Mutating a minibinder against a Sphingobacteriaceae endonuclease domain

The target is an endonuclease domain-containing protein from Sphingobacteriaceae.

Target sequence: MSSIIELCRLLRQRETPAEKVLWQYLRNRQLNNKKFLRQFPLCVQSTIKGNTYYIPDFYCAELKLVIEADGPIHLLKKEYDQNRDEVMKALGLTVLRFKNDEIISNTEAVLNTIMAHL

Starting binder: MVQTKIFAMYQIDLAGPDARPYKRLADKAQTLEELEKVMDAFAKDMAKKPENRAKLEKALDFFEDFGEKTPYPEDEKEFFRKVAEIIKNLLQ

The two are predicted to dock like this:
């Protein structure tokens, strides 16, 4: 369990430009007074062999809302991303997924979509 | 309980490397009562240094939010509220 906490700390130290853009609007309860966490580990399966974690880019526990900022590498792993989304949806999480280019070049539209879920 | 321990360990990790022993104790906790005792010791140790006040205030905000606004089972929400109360009393 401690290793996933450390990994997430390291991930929070390395943010993409798209993640930086979104975080400036999500941090400090700026969006409808909702608290978002960056790179926070969610336990999605717990077995005798151990735990499985997903680490969403942004997470709001109050709303069970996950926001993912996808870079080009995600297009190469569509099947993995589809299974990941299905697992999170089965846990009652709502998943909003945006391409990095959308976040950077059409920030207002992305924020409007997020706000519709708040 | 696993996700509740992650929330507690997350706040301990934010306090920096000096808090690492508390993170390990939190990982070993097998009940919410044991985890509460770890968080009590952690918060009291943090409160000894004035420079940690801002970190404790952020932790208070976190645990109050999770005690009131999250869809977790009531016993886990009660844990978050108890930790929030511990921190609130230390900040007074």
């Amino acid at each position: 369990m401690s290793s996933i906490i450390e990994l997430c700390r390291l991930l929070r130290q390395r943010e993409t430009p798209a993640e930086k853009v979104l975080w400036q609007y999500l941090r400090n309860r700026q969006l409808n007074n909702k608290k978002f966490l960056r790179q926070f580990p969610l336990c999605v399966q717990s077995t005798i062999k151990g735990n499985t974690y997903y680490i969403p880019d942004f997470y709001c526990a109050e709303l069970k809302l996950v926001i993912e900022a996808d870079g080009p590498i995600h297009l190469l792993k569509k099947e993995y991303d589809q299974n990941r989304d299905e697992v999170m949806k089965a846990l009652g999480l709502t998943v909003l997924r945006f391409k990095n280019d959308e976040i950077i070049s059409n920030t207002e539209a992305v924020l409007n979509t997020i706000m519709a879920h708040l | 309980m696993v996700q509740t321990k992650i929330f507690a360990m997350y706040q301990i990790d934010l306090a920096g490397p000096d808090a690492r022993p508390y993170k390990r104790l939190a990982d070993k906790a097998q009940t919410l009562e044991e985890l509460e005792k770890v968080m009590d010791a952690f918060a009291k140790d943090m409160a000894k240094k004035p420079e940690n006040r801002a970190k404790l205030e952020k932790a208070l905000d976190f645990f109050e939010d999770f005690g009131e606004k999250t869809p977790y089972p009531e016993d886990e929400k009660e844990f978050f509220r108890k930790v929030a109360e511990i921190i609130k009393n230390l900040l007074q």

All structures and rankings here come from computed predictions, not from measurements.

The first mutant, Lys5Ala, trims a lysine in the binder's helix 1 that rests against target Met1. It ranks far lower than the starting design, and no reliable complex is predicted. The long lysine side chain probably provides packing at the target's N-terminus that a methyl group cannot. The starting design remains the current lead.

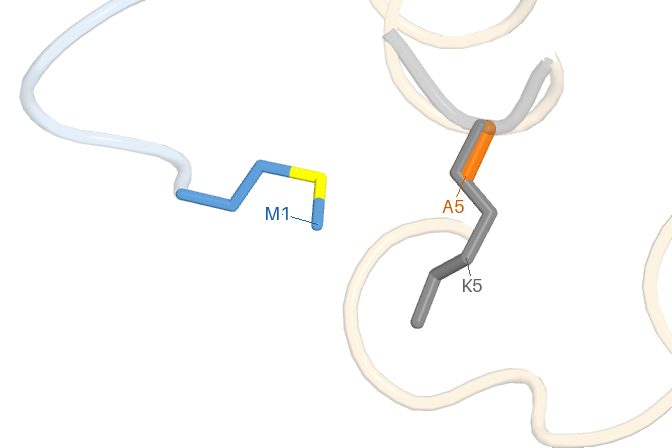
Lys5Ala overlaid on the starting pose near target Met1, with the old side chain gray, the new one orange and target residues blue. Only one of the repeated predictions is pictured each time, with dashes for its possible hydrogen bonds; the text follows the consensus of the predictions, so the two can differ.

Asp65Tyr, in helix 4, replaces an aspartate that forms a salt bridge with target Arg29 and touches Lys35. Predicted binding is improved, and this becomes the current lead. The tyrosine still packs against Lys35 and hydrogen-bonds to target Glu62, while binder Lys69 no longer sits near the like-charged Arg29. Together these changes seem to outweigh the lost salt bridge.

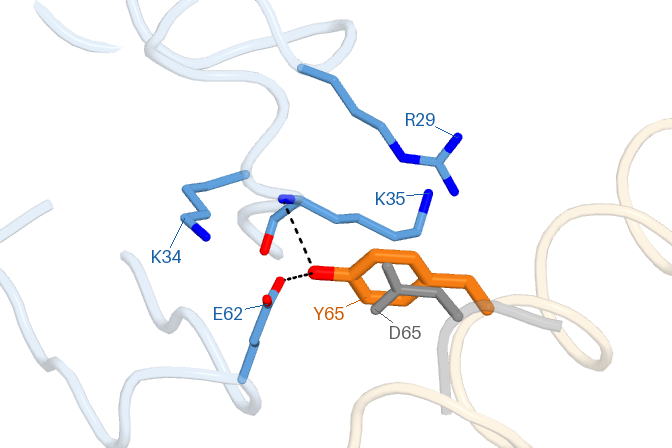
Asp65Tyr with target Arg29, Lys34, Lys35 and Glu62.

Tyr65Glu exchanges that tyrosine, with its contacts to target Lys35 and Glu62, for an acid. The mutant is a far poorer predicted binder and has no dependable pose. Since aspartate supported a complex, charge alone is an unlikely explanation; the longer glutamate may bring its carboxylate too near Glu62.

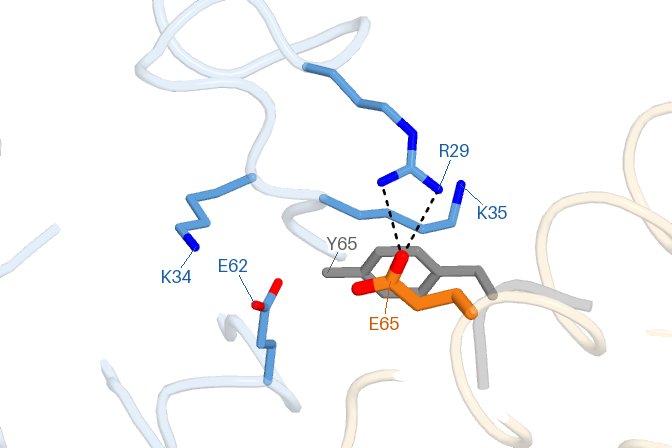
Tyr65Glu with target Arg29, Lys34, Lys35 and Glu62.

Next comes Tyr10Trp + Asp27Ile + Tyr65Trp + Thr70Phe. In the current lead, Tyr10 of helix 1 lies against target Arg12 and Phe40, Asp27 of helix 2 hydrogen-bonds to the target's Ser2 backbone, Tyr65 meets Lys35 and Glu62, and the loop residue Thr70 grazes target Ala61. The combination underperforms heavily in silico and cannot be placed with confidence. Added bulk or lost hydrogen bonds could be responsible, but no single mutation can be blamed.

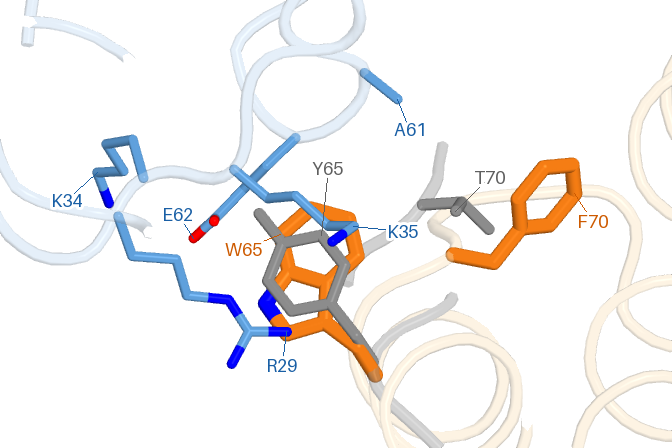
Tyr65Trp and Thr70Phe overlaid on the lead's pose, with target Arg29, Lys35, Ala61 and Glu62.

Asp61Glu lengthens a helix 4 acid that pairs with target Arg29. Predicted binding is sharply reduced, leaving no trustworthy model of the complex. The charge is the same, so the salt bridge may depend on aspartate's shorter reach.

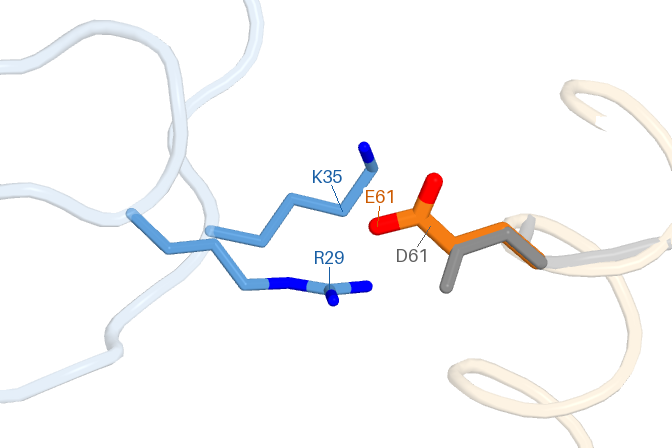
Asp61Glu overlaid on the lead's pose, with target Arg29 and Lys35.

Next door, Phe62Leu replaces a ring that leans on target Leu37. This mutant ranks far lower, and its binding mode is uncertain. Hydrophobicity alone apparently does not substitute for phenylalanine in this background.

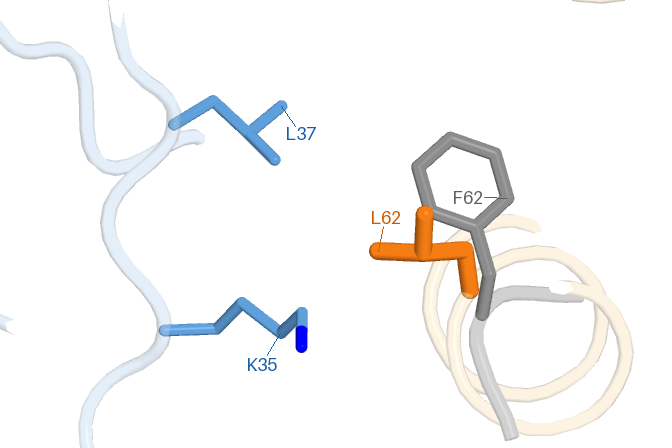
Phe62Leu with target Lys35 and Leu37.

Phe66Tyr adds a hydroxyl to a helix 4 ring that touches target Lys35, Leu37 and Ala61. It is a better predicted binder and becomes the current lead, which now carries Tyr65 and Tyr66. The new ring keeps Lys35 and Ala61 but leaves Leu37, and binder Tyr72 loses a hydrogen bond to target Tyr59. These contacts do not explain the gain.

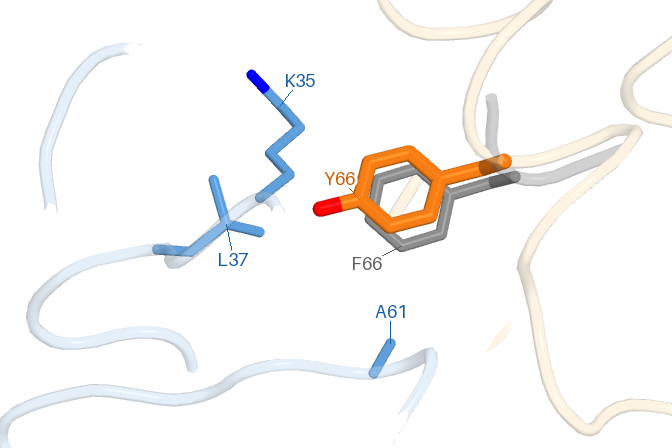
Phe66Tyr with target Lys35, Leu37 and Ala61.

Ile6Met + Phe7Leu + Asp27Met + Tyr66Asp spans three helices. In helix 1, Ile6 sits among target Met1, Phe40, Pro41 and Tyr53, and Phe7 meets Phe40. Asp27 holds the target's Met1 and Ser2, and Tyr66 covers its Lys35 and Ala61. Predicted binding is greatly reduced, and no convincing complex emerges. Losing two aromatic rings and a hydrogen bond is plausibly costly, though the effects cannot be separated.

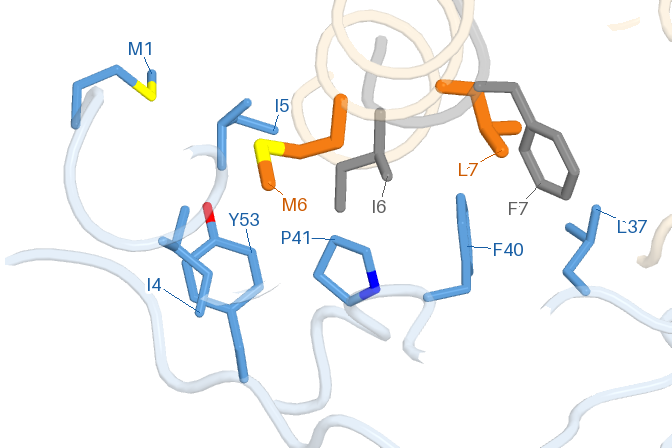
Ile6Met and Phe7Leu with target Met1, Leu37, Phe40, Pro41 and Tyr53.

Phe62Ser puts a small polar group in place of the ring, which in the current lead rests on target Lys35. The mutant underperforms by a wide margin in silico, with no settled pose. As with leucine, the surrounding sequence at this stage seems to rely on the ring's packing.

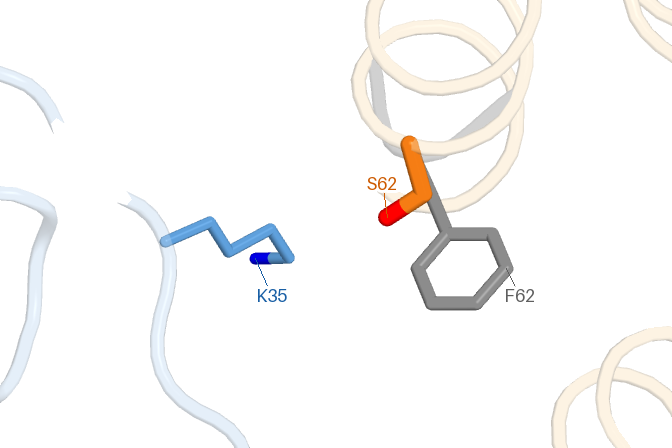
Phe62Ser overlaid on the lead's pose, with target Lys35.

Val2Glu + Phe7Met + Lys23Asn + Asp27Glu alters helices 1 and 2. Val2 touches target Met1, Cys43 and Asn51, Phe7 meets Phe40, and Asp27 engages Met1 and Ser2. Lys23 pairs with target Glu6 but also lies near the positive Arg9. The mutant ranks far lower. Glu2 hydrogen-bonds to target Asn51 and Tyr53, Met7 retains Phe40, Asn23 just brushes target Ile5, and Glu27 bonds to the Met1 and Ser2 backbone. Binder Tyr10 and Asp13 also gain contacts, but Ile6 loses Phe40, Tyr10 loses Leu37, and Tyr65 loses a bond to the Lys35 backbone. The new polar contacts may not repay the lost hydrophobic packing.

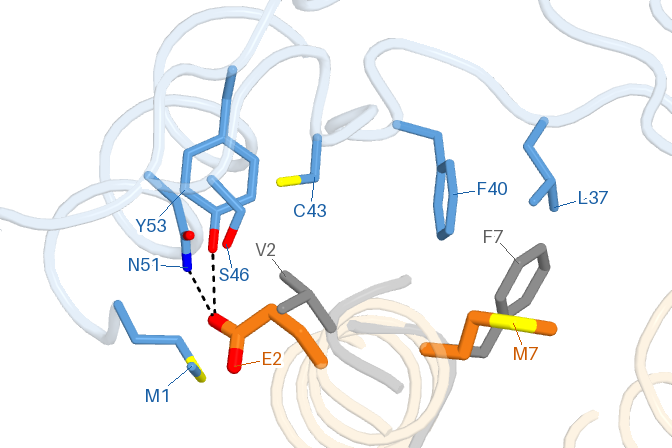
Val2Glu and Phe7Met with target Met1, Phe40, Cys43, Asn51 and Tyr53.

Ile6Leu moves the branch point of the side chain lodged among target Met1, Phe40, Pro41 and Tyr53. Predicted binding is essentially unchanged, so the current lead keeps isoleucine. Leucine trades Phe40 for target Ile5, apparently an even hydrophobic exchange.

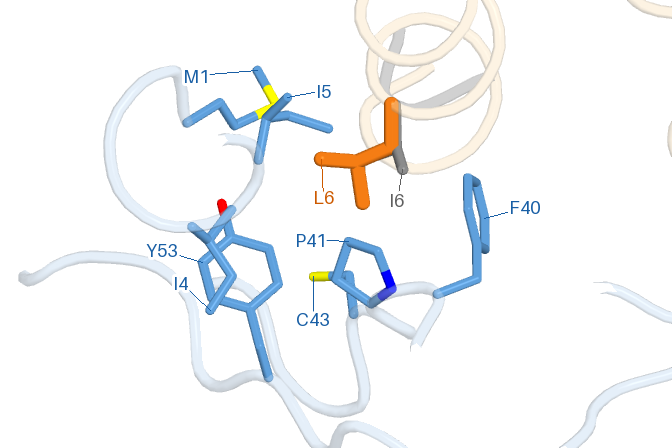
Ile6Leu with target Met1, Ile5, Phe40, Pro41 and Tyr53.

Lys23Ile removes the helix 2 charge beside target Glu6 and Arg9. It ranks about level with the current lead and is not kept. Isoleucine contacts target Ser2, binder Tyr10 gains a hydrogen bond to the target's Arg38 backbone, and Asp13 pairs with target Arg12. The lost Glu6 salt bridge and the approach of binder Arg20 to Arg9 may offset these gains.

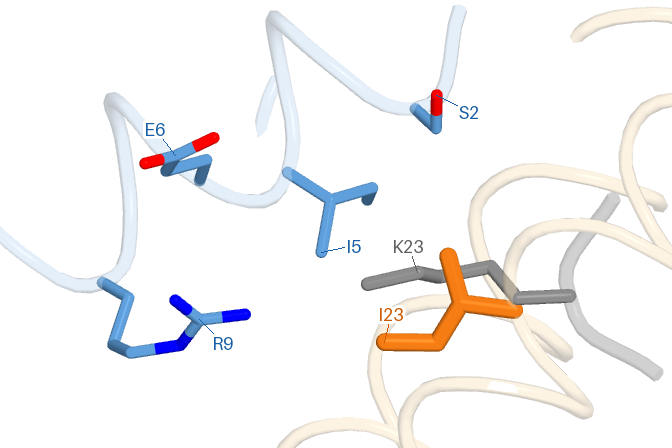
Lys23Ile with target Ser2, Ile5, Glu6 and Arg9.

Phe7Met, now alone, swaps the ring against target Phe40 for a flexible thioether. This is a much poorer predicted binder. Methionine still reaches Phe40, but binder Asp27 loses its hold on target Met1 and Ser2. The aromatic pairing may help orient the binder so that helix 2 meets the target's N-terminus.

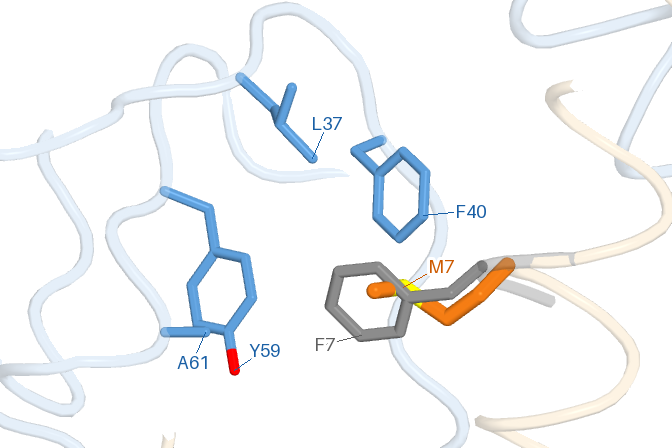
Phe7Met with target Leu37, Phe40, Tyr59 and Ala61.

Lys5Arg + Lys23Arg + Arg24Lys + Lys69Asp changes four basic residues. Lys5 touches target Met1, Lys23 lies by Glu6 and Arg9, Arg24 in helix 2 skims Ser2, and the loop residue Lys69 rests against Glu62. Predicted binding is severely reduced, with no reliable placement on the target. An acid beside target Glu62 is a reasonable suspect, but the three conservative changes cannot be excluded.

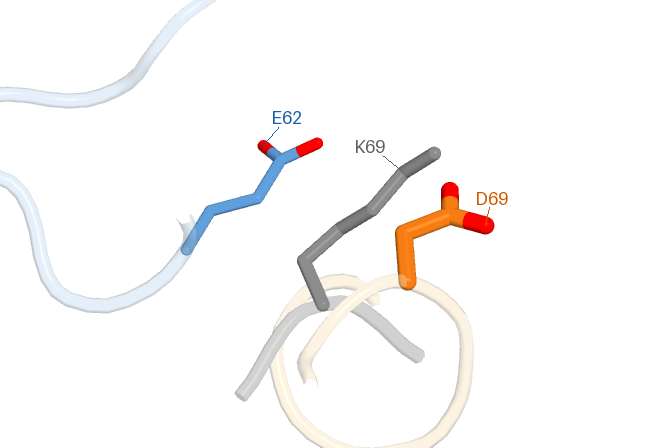
Lys69Asp overlaid on the lead's pose, with target Glu62.

Ile6Leu + Lys23Ile + Arg24Glu + Phe62Ser involves the isoleucine in the target's hydrophobic patch, the lysine near its Glu6 and Arg9, the arginine grazing its Ser2 and the ring on its Lys35. The mutant strongly outperforms the current lead in silico and replaces it. Leu6 contacts target Met1, Pro41 and Tyr53, Ile23 covers Ser2 and Ile5, Glu24 hydrogen-bonds to Ser2, and Ser62 to Lys35. Elsewhere, binder Phe7 gains Leu37, Tyr10 bonds to the Arg38 backbone and Asp13 pairs with Arg12, while Val2 leaves Met1 and Tyr66 leaves Lys35.

Taken singly, Ile6Leu and Lys23Ile are neutral and Phe62Ser ranks far lower. Arg24Glu is a tempting explanation, since an acid should suit this largely basic surface, but it is not tested alone. The mutations may instead act together, seating the binder so that serine becomes acceptable at position 62.

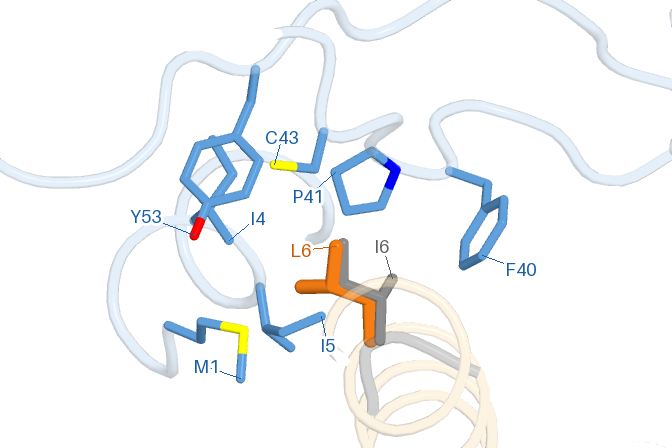
Ile6Leu with target Met1, Ile5, Phe40, Pro41 and Tyr53.

Tyr65Asp restores the starting residue where tyrosine now touches target Arg29, Lys34, Lys35 and Glu62, hydrogen-bonding to Glu62 and the Lys35 backbone. Predicted binding is about the same, and tyrosine stays. Aspartate regains the Arg29 salt bridge but sits near the acidic Glu62; binder Lys69 again approaches Arg29, and Asp61 loses a backbone hydrogen bond to it. Tyrosine's earlier advantage thus seems to depend on the rest of the interface.

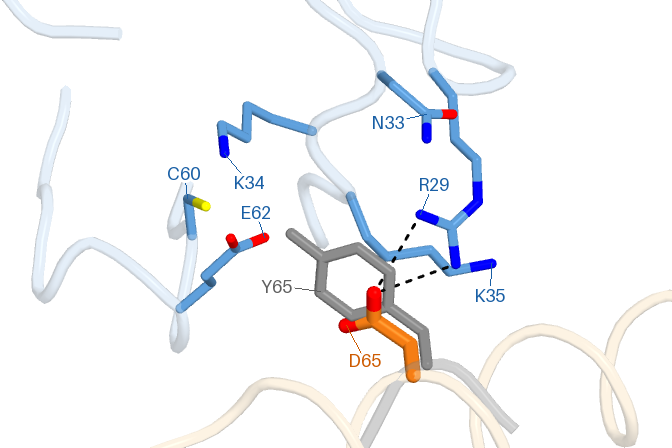
Tyr65Asp with target Arg29, Lys34, Lys35 and Glu62.

The best design overall carries Ile6Leu + Lys23Ile + Arg24Glu + Phe62Ser + Asp65Tyr + Phe66Tyr. It ranks far higher than the start, and its interface is predicted with confidence.

Final binder: MVQTKLFAMYQIDLAGPDARPYIELADKAQTLEELEKVMDAFAKDMAKKPENRAKLEKALDSFEYYGEKTPYPEDEKEFFRKVAEIIKNLLQ

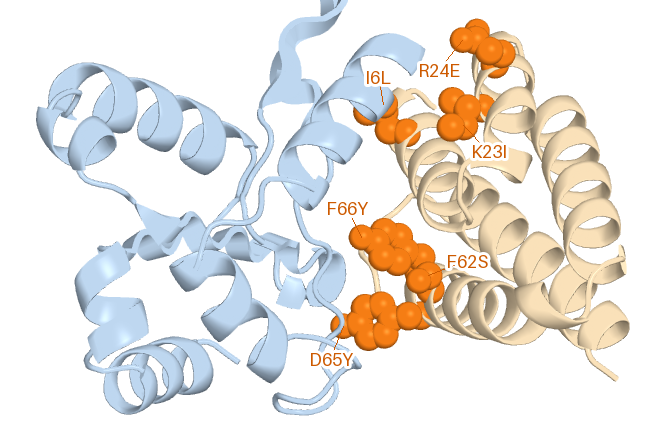
The final complex, with the target pale blue, the binder pale orange and side chains that differ from the start as orange spheres.

Against this target, the predictions favor a helix 1 that covers the hydrophobic surface around target Met1, Leu37, Phe40 and Pro41. That means lysine at binder position 5, isoleucine or leucine at 6 and phenylalanine at 7. Binder Gln3, Tyr10 and Asp27 hydrogen-bond to the target backbone, and Asp13 pairs with target Arg9 and Arg12, though none is tested alone. On helix 4, they favor a short acid at 61 facing target Arg29 and Lys35, tyrosine at 66, and tyrosine at 65, where aspartate does about as well in the final background. Position 62 prefers phenylalanine unless serine comes with Leu6, Ile23 and Glu24, the best-ranked arrangement.

The predictions argue against alanine at 5, methionine at 7, glutamate at 61 or 65, and removing the ring at 62 by itself. Even a substitution that preserves charge or hydrophobicity can be costly here, and its effect may change with the mutations around it.